# A nanobody against Oligoflexus 3-hydroxyacyl-ACP dehydratase

Target, 3-hydroxyacyl-ACP dehydratase from Oligoflexus: MVDFTAKDIVIAADHPCFAGHFPGHPIFPAVAQIDLVLDLLQKHCNQPLTAVEISKAKFPAPIVPGTTIHVAIKRQDQMVTWQILNSDRIYSTGTLKIAVNSSTQLQ

Starting nanobody, numbered sequentially along the chain: EVQLVESGGGLVQAGGSLRLSCVASGIDIEDDLLAWYRQPPGNERDWVATIWDDDTMYADSVKGRFTVSRDNAKNTLYLQMNSLEPEDTATYYCWDLDSNIWGQGTLVTVSS

Here is the predicted structure of the unmutated complex.
Amino acid sequence: MVDFTAKDIVIAADHPCFAGHFPGHPIFPAVAQIDLVLDLLQKHCNQPLTAVEISKAKFPAPIVPGTTIHVAIKRQDQMVTWQILNSDRIYSTGTLKIAVNSSTQLQ
Amino acid sequence: EVQLVESGGGLVQAGGSLRLSCVASGIDIEDDLLAWYRQPPGNERDWVATIWDDDTMYADSVKGRFTVSRDNAKNTLYLQMNSLEPEDTATYYCWDLDSNIWGQGTLVTVSS
């Protein structure tokens, strides 16, 4: 069982995801949030992972440039639960099914 | 009107236990995402625990010691706090995501 929180992540104003999302209203989109969760989990587990399925998710508030967030991650086998939050609110939460990158890329 | 009312705070010795309650009115907490936060004296509010459906998540500092639960029939959120440490001294707040409403808080003081 994996269970950790990555604290004090700042979503920088120059993050590439803000280009095209959305002129005048930059937000850190849902796909970028899920990519962040996977990146943190891959680094923590030292294991290449991919998302296979999103079981459920909520995105109740936008994450804008300059926001400091914490990312709480729980994994049991191939099921991952995440929550992105800070002292003021919860920005997203949900459940992913993941797979170890099984393409046998021995690099 | 939507209200969240915490209770169960008090003075407790280190190593002791308390159970906090948060009674909701004006909303139905079934299926809501609910959280406990705490504010230590002179510090910012910190996240403690979240419950949504059957999923629970905890801040690293409270894992294994605190348990969040709810009773939908009583419209009540609970926080069971075991093995309390002086660093757990704070005002504890419950919070409901859908309404974005905070309770008034209940003070927990853990003495060494």

All structures and binding outcomes here are computational predictions, and none has been measured.

## Trial 1: T50->I + M57->Y

Both replacements fall in the binder's CDR2. T50 hydrogen-bonds to target Q83 and rests against it, while M57 lies across target strand residues A72, I73, T81, W82 and Q83.

The variant comes out far behind the starting design, our first baseline, in the prediction. It has no reliable placement on the target, so this pair alone cannot tell us which replacement does the damage.

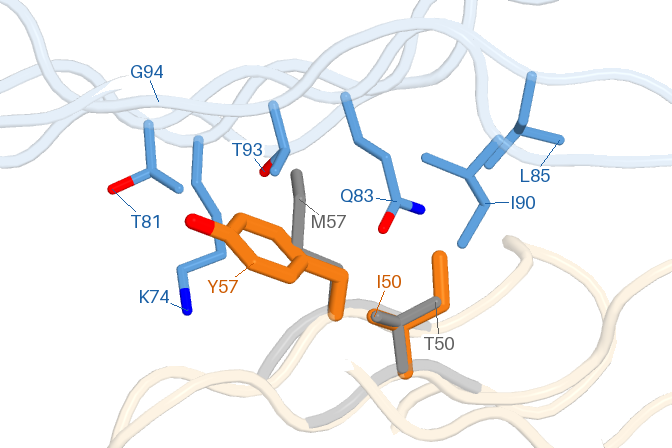
T50->I + M57->Y superposed on the baseline near target K74, T81 and Q83, with old side chains gray, new ones orange and target residues blue. These views use one predicted model apiece and draw its polar contacts as dashes; the text counts only contacts that most of the models share.

## Trial 2: W52->Q

In CDR2, the binder's W52 sets its indole against target K56, K58 and T93.

Predicted affinity decreases sharply, and the binding mode becomes uncertain. Lysine stems and a threonine methyl offer a fairly nonpolar surface, which a flexible, polar glutamine probably covers much less well than a broad ring.

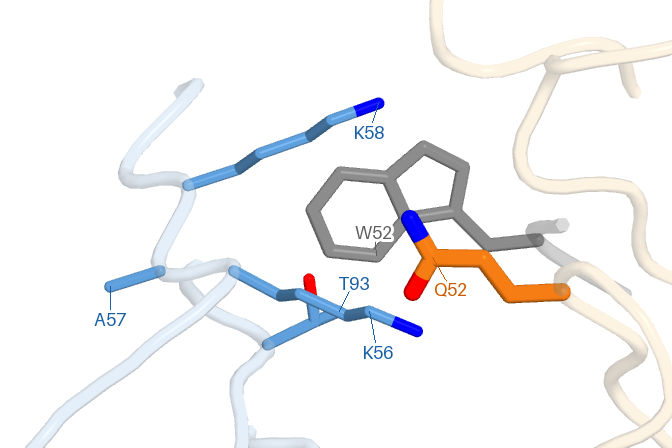
W52->Q beside target K56, A57, K58 and T93.

## Trial 3: T50->I

Binder T50, the hydrogen-bond partner of target Q83, now changes alone.

The replacement is predicted to be strongly deleterious, leaving no dependable pose. Isoleucine keeps the branching but adds bulk and lacks the hydroxyl, so it may crowd Q83 or leave its amide unsatisfied. This could account for trial 1 without any harm from the tyrosine.

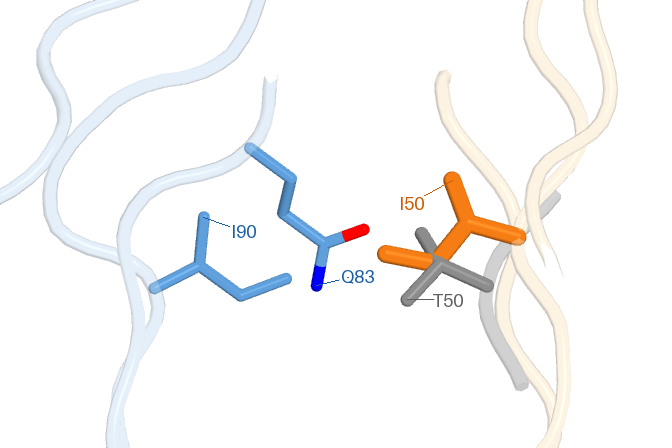
T50->I with target Q83 and I90.

## Trial 4: A35->W

A35, in the binder's CDR1, makes no consistent contact with the target.

With tryptophan there, the modelled interface deteriorates severely and the nanobody cannot be placed with confidence. A likely explanation is that the indole needs more room than is available, either between the proteins or among the binder's own side chains.

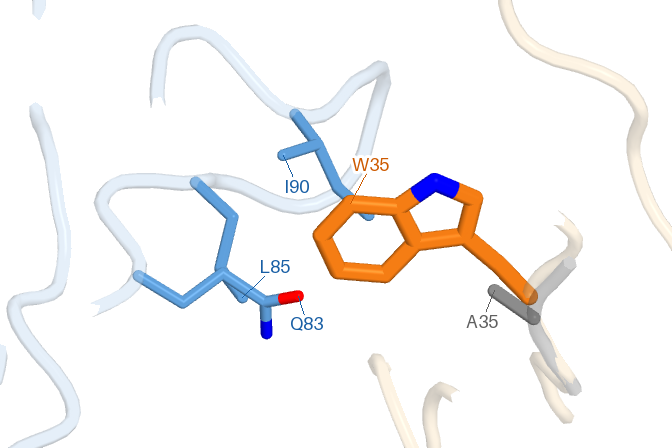
A35->W superposed on the baseline near target Q83, L85 and I90.

## Trial 5: D31->E + W95->F

The binder's D31, in CDR1, has no regular partner on the target, whereas W95 in CDR3 leans on target I90.

This pair comes out ahead in the prediction and becomes the baseline. Neither new side chain holds a steady target contact. Elsewhere, binder L33 reaches target K58 and binder D55 hydrogen-bonds to target T95, while binder M57 leaves target Q83. A smaller ring at 95 might let the surfaces settle differently, but the contacts give no clear explanation, and the two replacements cannot be separated.

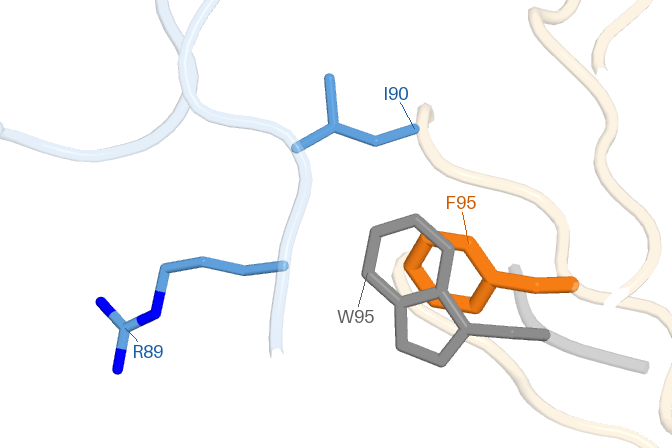
W95->F next to target R89 and I90.

## Trial 6: L97->A

L97 in the binder's CDR3 touches P60, a target loop residue.

Predicted affinity increases substantially, and the alanine is carried forward. A97 now sits against target I90, as does binder L33. Binder E31 gains a backbone hydrogen bond with target K58, and framework Y37 bonds to the backbone of target N86. The contacts gained in trial 5 disappear, along with that between binder M57 and target W82. The leucine may have been propping the surfaces apart, with a methyl allowing a better fit.

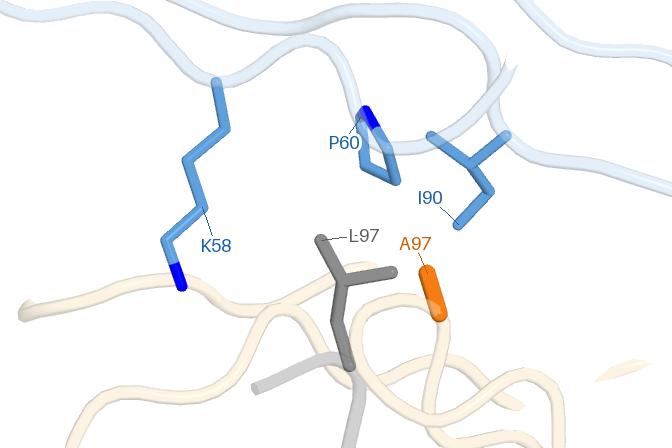
L97->A among target K58, P60 and I90.

## Trial 7: L33->I + T56->V + M57->W

In the baseline, CDR1 residue L33 contacts target I90 and T93. In CDR2, T56 makes a backbone hydrogen bond with target K74, and M57 covers target A72, I73, K74 and T81.

The modelled interface improves, so all three replacements enter the baseline. I33 adds target K58 and P60 to its partners, V56 preserves the backbone bond, and W57 extends over target W82 and Q83. Binder F95 also meets target R89, though binder W47, T50 and K63 each give up some packing. Wider coverage of the strands by the indole is a plausible contributor, but the gain belongs to the set.

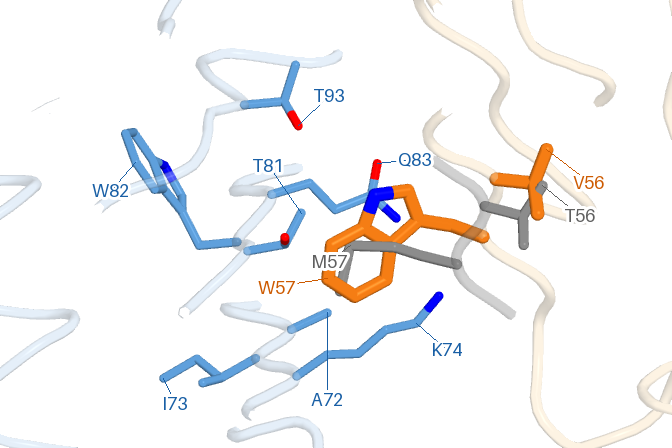
T56->V + M57->W against target A72, I73, K74, T81, W82 and Q83.

## Trial 8: I33->V + D53->H + V56->I

Binder I33 touches target K58, P60, I90 and T93. In CDR2, D53 forms a salt bridge with target K56, and V56 holds the backbone bond to target K74.

The combination is predicted to be neutral and is not kept. V33 loses target P60, which binder A97 picks up; H53 only grazes K56; and I56 retains the backbone bond. The D53 salt bridge appears dispensable in this setting, perhaps because binder D55 pairs with the same lysine.

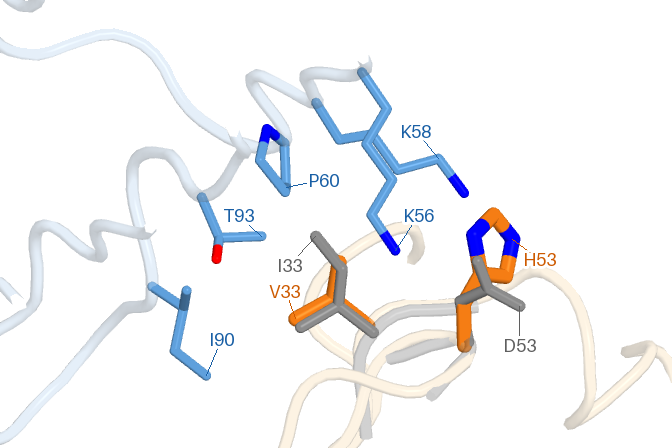
I33->V + D53->H with target K56, K58, P60, I90 and T93.

## Trial 9: F95->I

The binder's F95 lies against target R89.

Predicted affinity is essentially unchanged, and phenylalanine stays. I95 has no persistent target contact, and framework W102 parts from target D88, while binder T50 regains its packing against target Q83. The ring's contact with R89 therefore seems to contribute little.

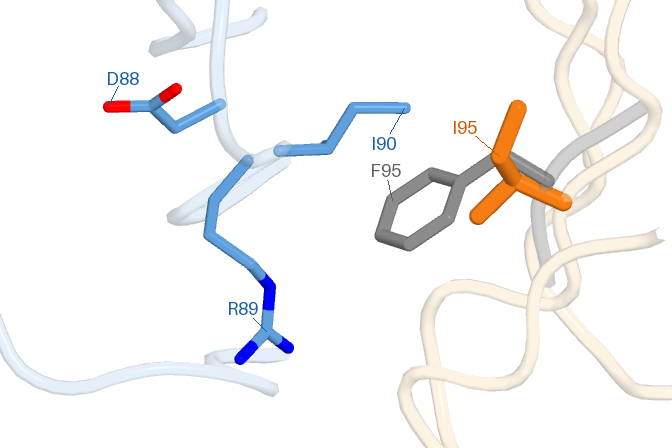
F95->I near target D88, R89 and I90.

## Trial 10: I29->V + I33->V + W57->D

In the binder's CDR1, I29 has no stable target contact, while I33 meets target K58, P60, I90 and T93. Binder W57 spans target A72 to K74 and T81 to Q83.

The variant falls far behind in the prediction, with no trustworthy pose. Suspicion rests mainly on W57->D, which puts a short, charged group where a large ring covered the strands. V33 was tolerated in the combination of trial 8, although an effect of V29 on the loop cannot be excluded.

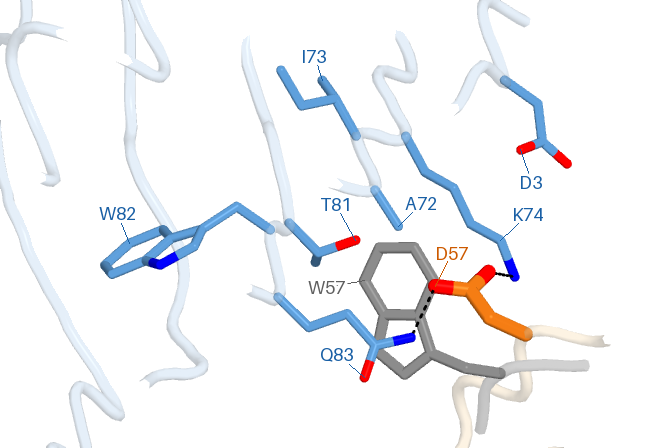
W57->D facing target A72, I73, K74, T81, W82 and Q83.

## Trial 11: I33->D + D53->W + D98->M

Binder I33 occupies the patch around target I90 and P60, and binder D53 pairs with target K56. D98, in CDR3, lies against target K58 and forms a salt bridge with it.

Together these replacements are predicted to be highly deleterious, and the nanobody docks differently. D33 hydrogen-bonds to target H21 and touches F22 beside it, W53 meets target A30, I54, A57 and F59, and M98 finds no steady partner. Putting a charge on a nonpolar patch while removing salt bridges probably undermines the original arrangement, though the individual effects are unresolved.

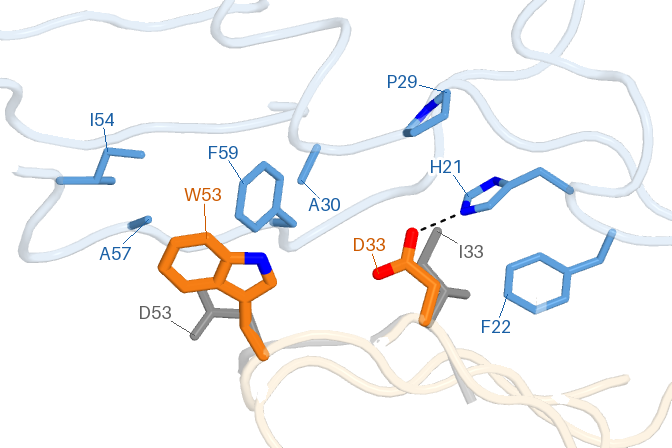
I33->D + D53->W near target H21, F22, A30, I54, A57 and F59, with the baseline binder superposed on the variant.

## Trial 12: D55->L

D55 is the other CDR2 carboxylate paired with target K56.

The variant comes out level in the prediction, so the baseline stands. L55 rests against target K56 and G94, and binder T50 again packs against target Q83. New nonpolar contact may offset the lost salt bridge, especially with binder D53 still there to balance the lysine.

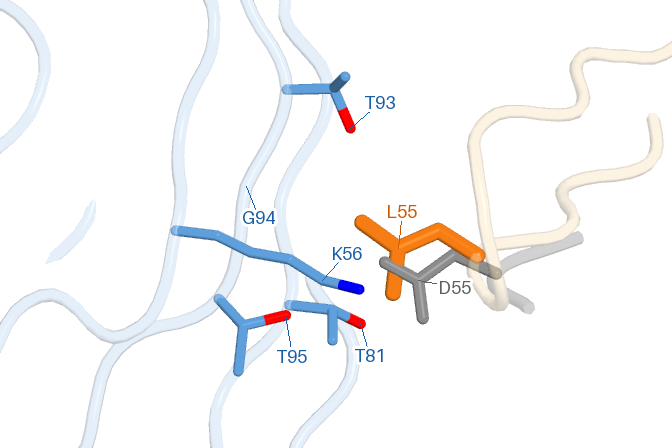
D55->L beside target K56, G94 and T95.

## Trial 13: D55->W + W57->Y + N100->E

Binder D55 pairs with target K56, and binder W57 covers the strands around target I73 and W82. N100, in CDR3, lies along target R89 and hydrogen-bonds to it.

Predicted affinity decreases steeply, and no well-defined complex emerges. Glutamate might seem a natural partner for arginine, but there are no reliable contacts by which to judge it. Adding bulk at 55 while reshaping the ring at 57 could disturb CDR2, yet no single replacement can be blamed.

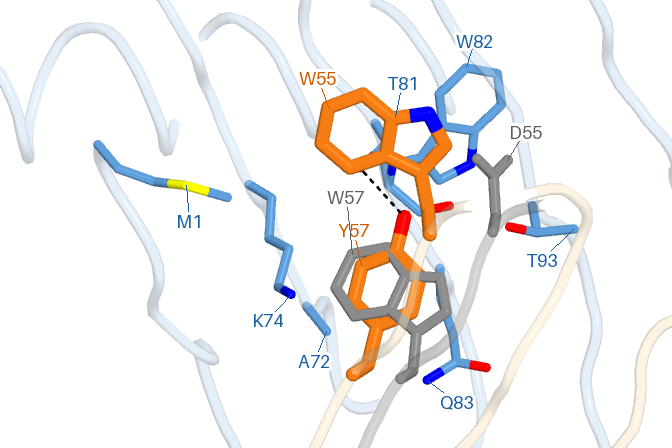
D55->W + W57->Y near target A72, K74, T81, W82, Q83 and T93.

## Trial 14: A35->W

This replacement recurs on the current baseline, where binder A35 just brushes target I90.

Once more the modelled interface deteriorates badly, and the pose is uncertain. The smaller side chains now at binder positions 95 and 97 do not rescue it, which supports the idea that position 35 has too little room for an indole.

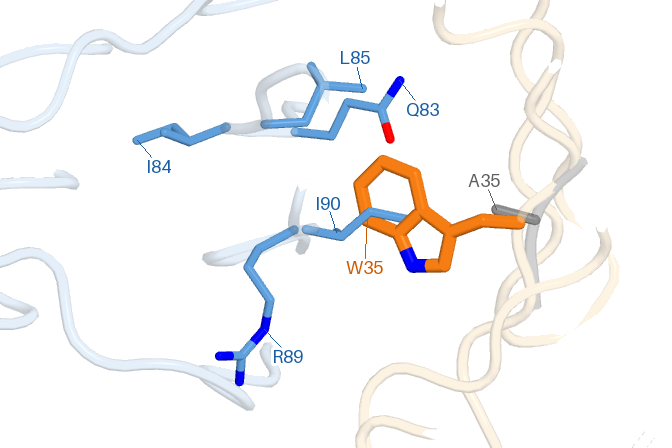
A35->W overlaid on the baseline beside target Q83, L85, R89 and I90.

## Trial 15: W52->L

Binder W52 now contacts target A57 as well as K56, K58 and T93.

Leucine comes out behind in the prediction, though without the large drop seen for glutamine. L52 holds target K58 and T93 but loses K56 and A57. Among other shifts, binder W57 leaves target I73, and binder F95 moves from target R89 to I90. Nonpolar character seems to do part of the job, but leucine lacks the ring's flat reach.

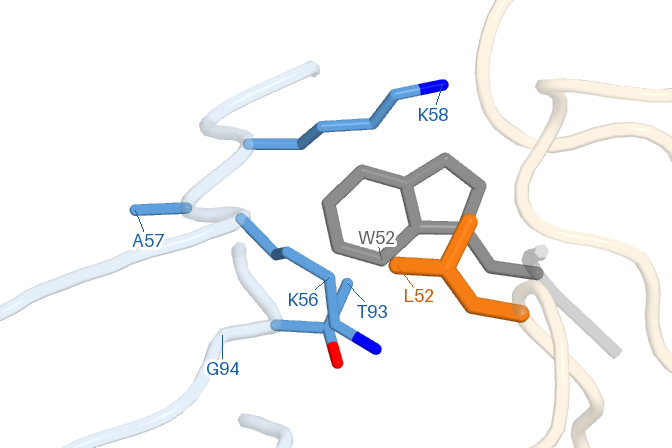
W52->L with target K56, A57, K58 and T93.

## Trial 16: W57->T

Here binder W57 changes alone, at its seat over target A72 to K74 and T81 to Q83.

The effect is predicted to be strongly deleterious. T57 makes only a hydrogen bond to target Q83, and added contacts between framework K63 and target D3 do not compensate. This isolates the importance of position 57, most likely as a source of broad packing across the strands.

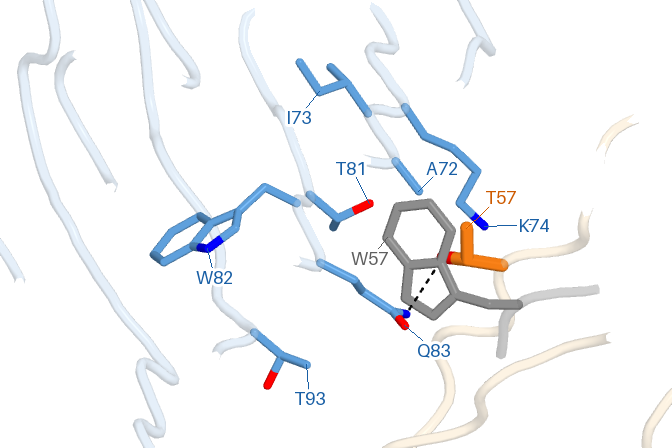
W57->T opposite target A72, I73, K74, T81, W82 and Q83.

## Trial 17: W52->Y

Tyrosine takes the place of the binder's W52, which lies on target K56, A57, K58 and T93.

Predicted affinity holds about steady, and tryptophan is retained. Y52 keeps all those partners except A57 and adds a hydrogen bond to the backbone of target K56. Binder D53 gains packing on that lysine, while some packing on target D88 and R89 is lost. Read alongside glutamine and leucine, this suggests that an aromatic face is what matters here.

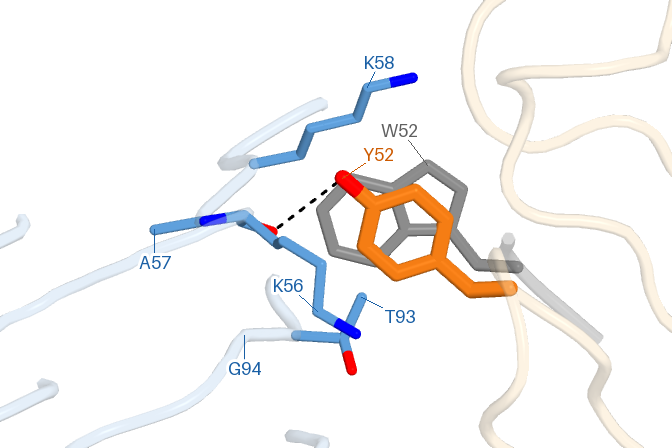
W52->Y alongside target K56, A57, K58 and T93.

## The final design

The best design is the baseline established in trial 7, carrying D31->E + L33->I + T56->V + M57->W + W95->F + L97->A. It comes out far ahead of the start in the prediction, with a confidently modelled interface.

Final sequence: EVQLVESGGGLVQAGGSLRLSCVASGIDIEEDILAWYRQPPGNERDWVATIWDDDVWYADSVKGRFTVSRDNAKNTLYLQMNSLEPEDTATYYCFDADSNIWGQGTLVTVSS

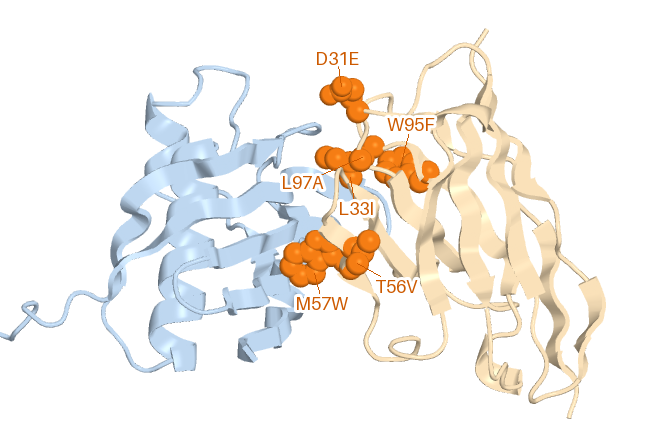
The whole final complex, with the target pale blue, the binder pale orange and side chains that differ from the start as orange spheres.

## What this target wants from a binder

The predictions favor broad CDR2 side chains laid across the target's strands: tryptophan at binder 57, over target A72 to K74 and T81 to Q83, and tryptophan or tyrosine at binder 52, against target K56, K58 and T93. Nearby they favor compact binder residues, with threonine at 50 to bond with target Q83, and alanine at 35 and 97 near target I90. A branched nonpolar residue suits binder 33.

Polar contacts surround this core. Binder D53 and D55 pair with target K56, binder D98 with target K58, and binder N100 with target R89, while framework R45 and K63 meet target D88 and D3. Either carboxylate facing K56 appears replaceable while the other remains, and binder positions 56 and 95 also allow some variety.

The predictions argue against a small polar residue at binder 57, glutamine or leucine at 52, isoleucine at 50, tryptophan at 35 and leucine at 97. A charge at 33 is also suspect, although it appears only alongside other replacements.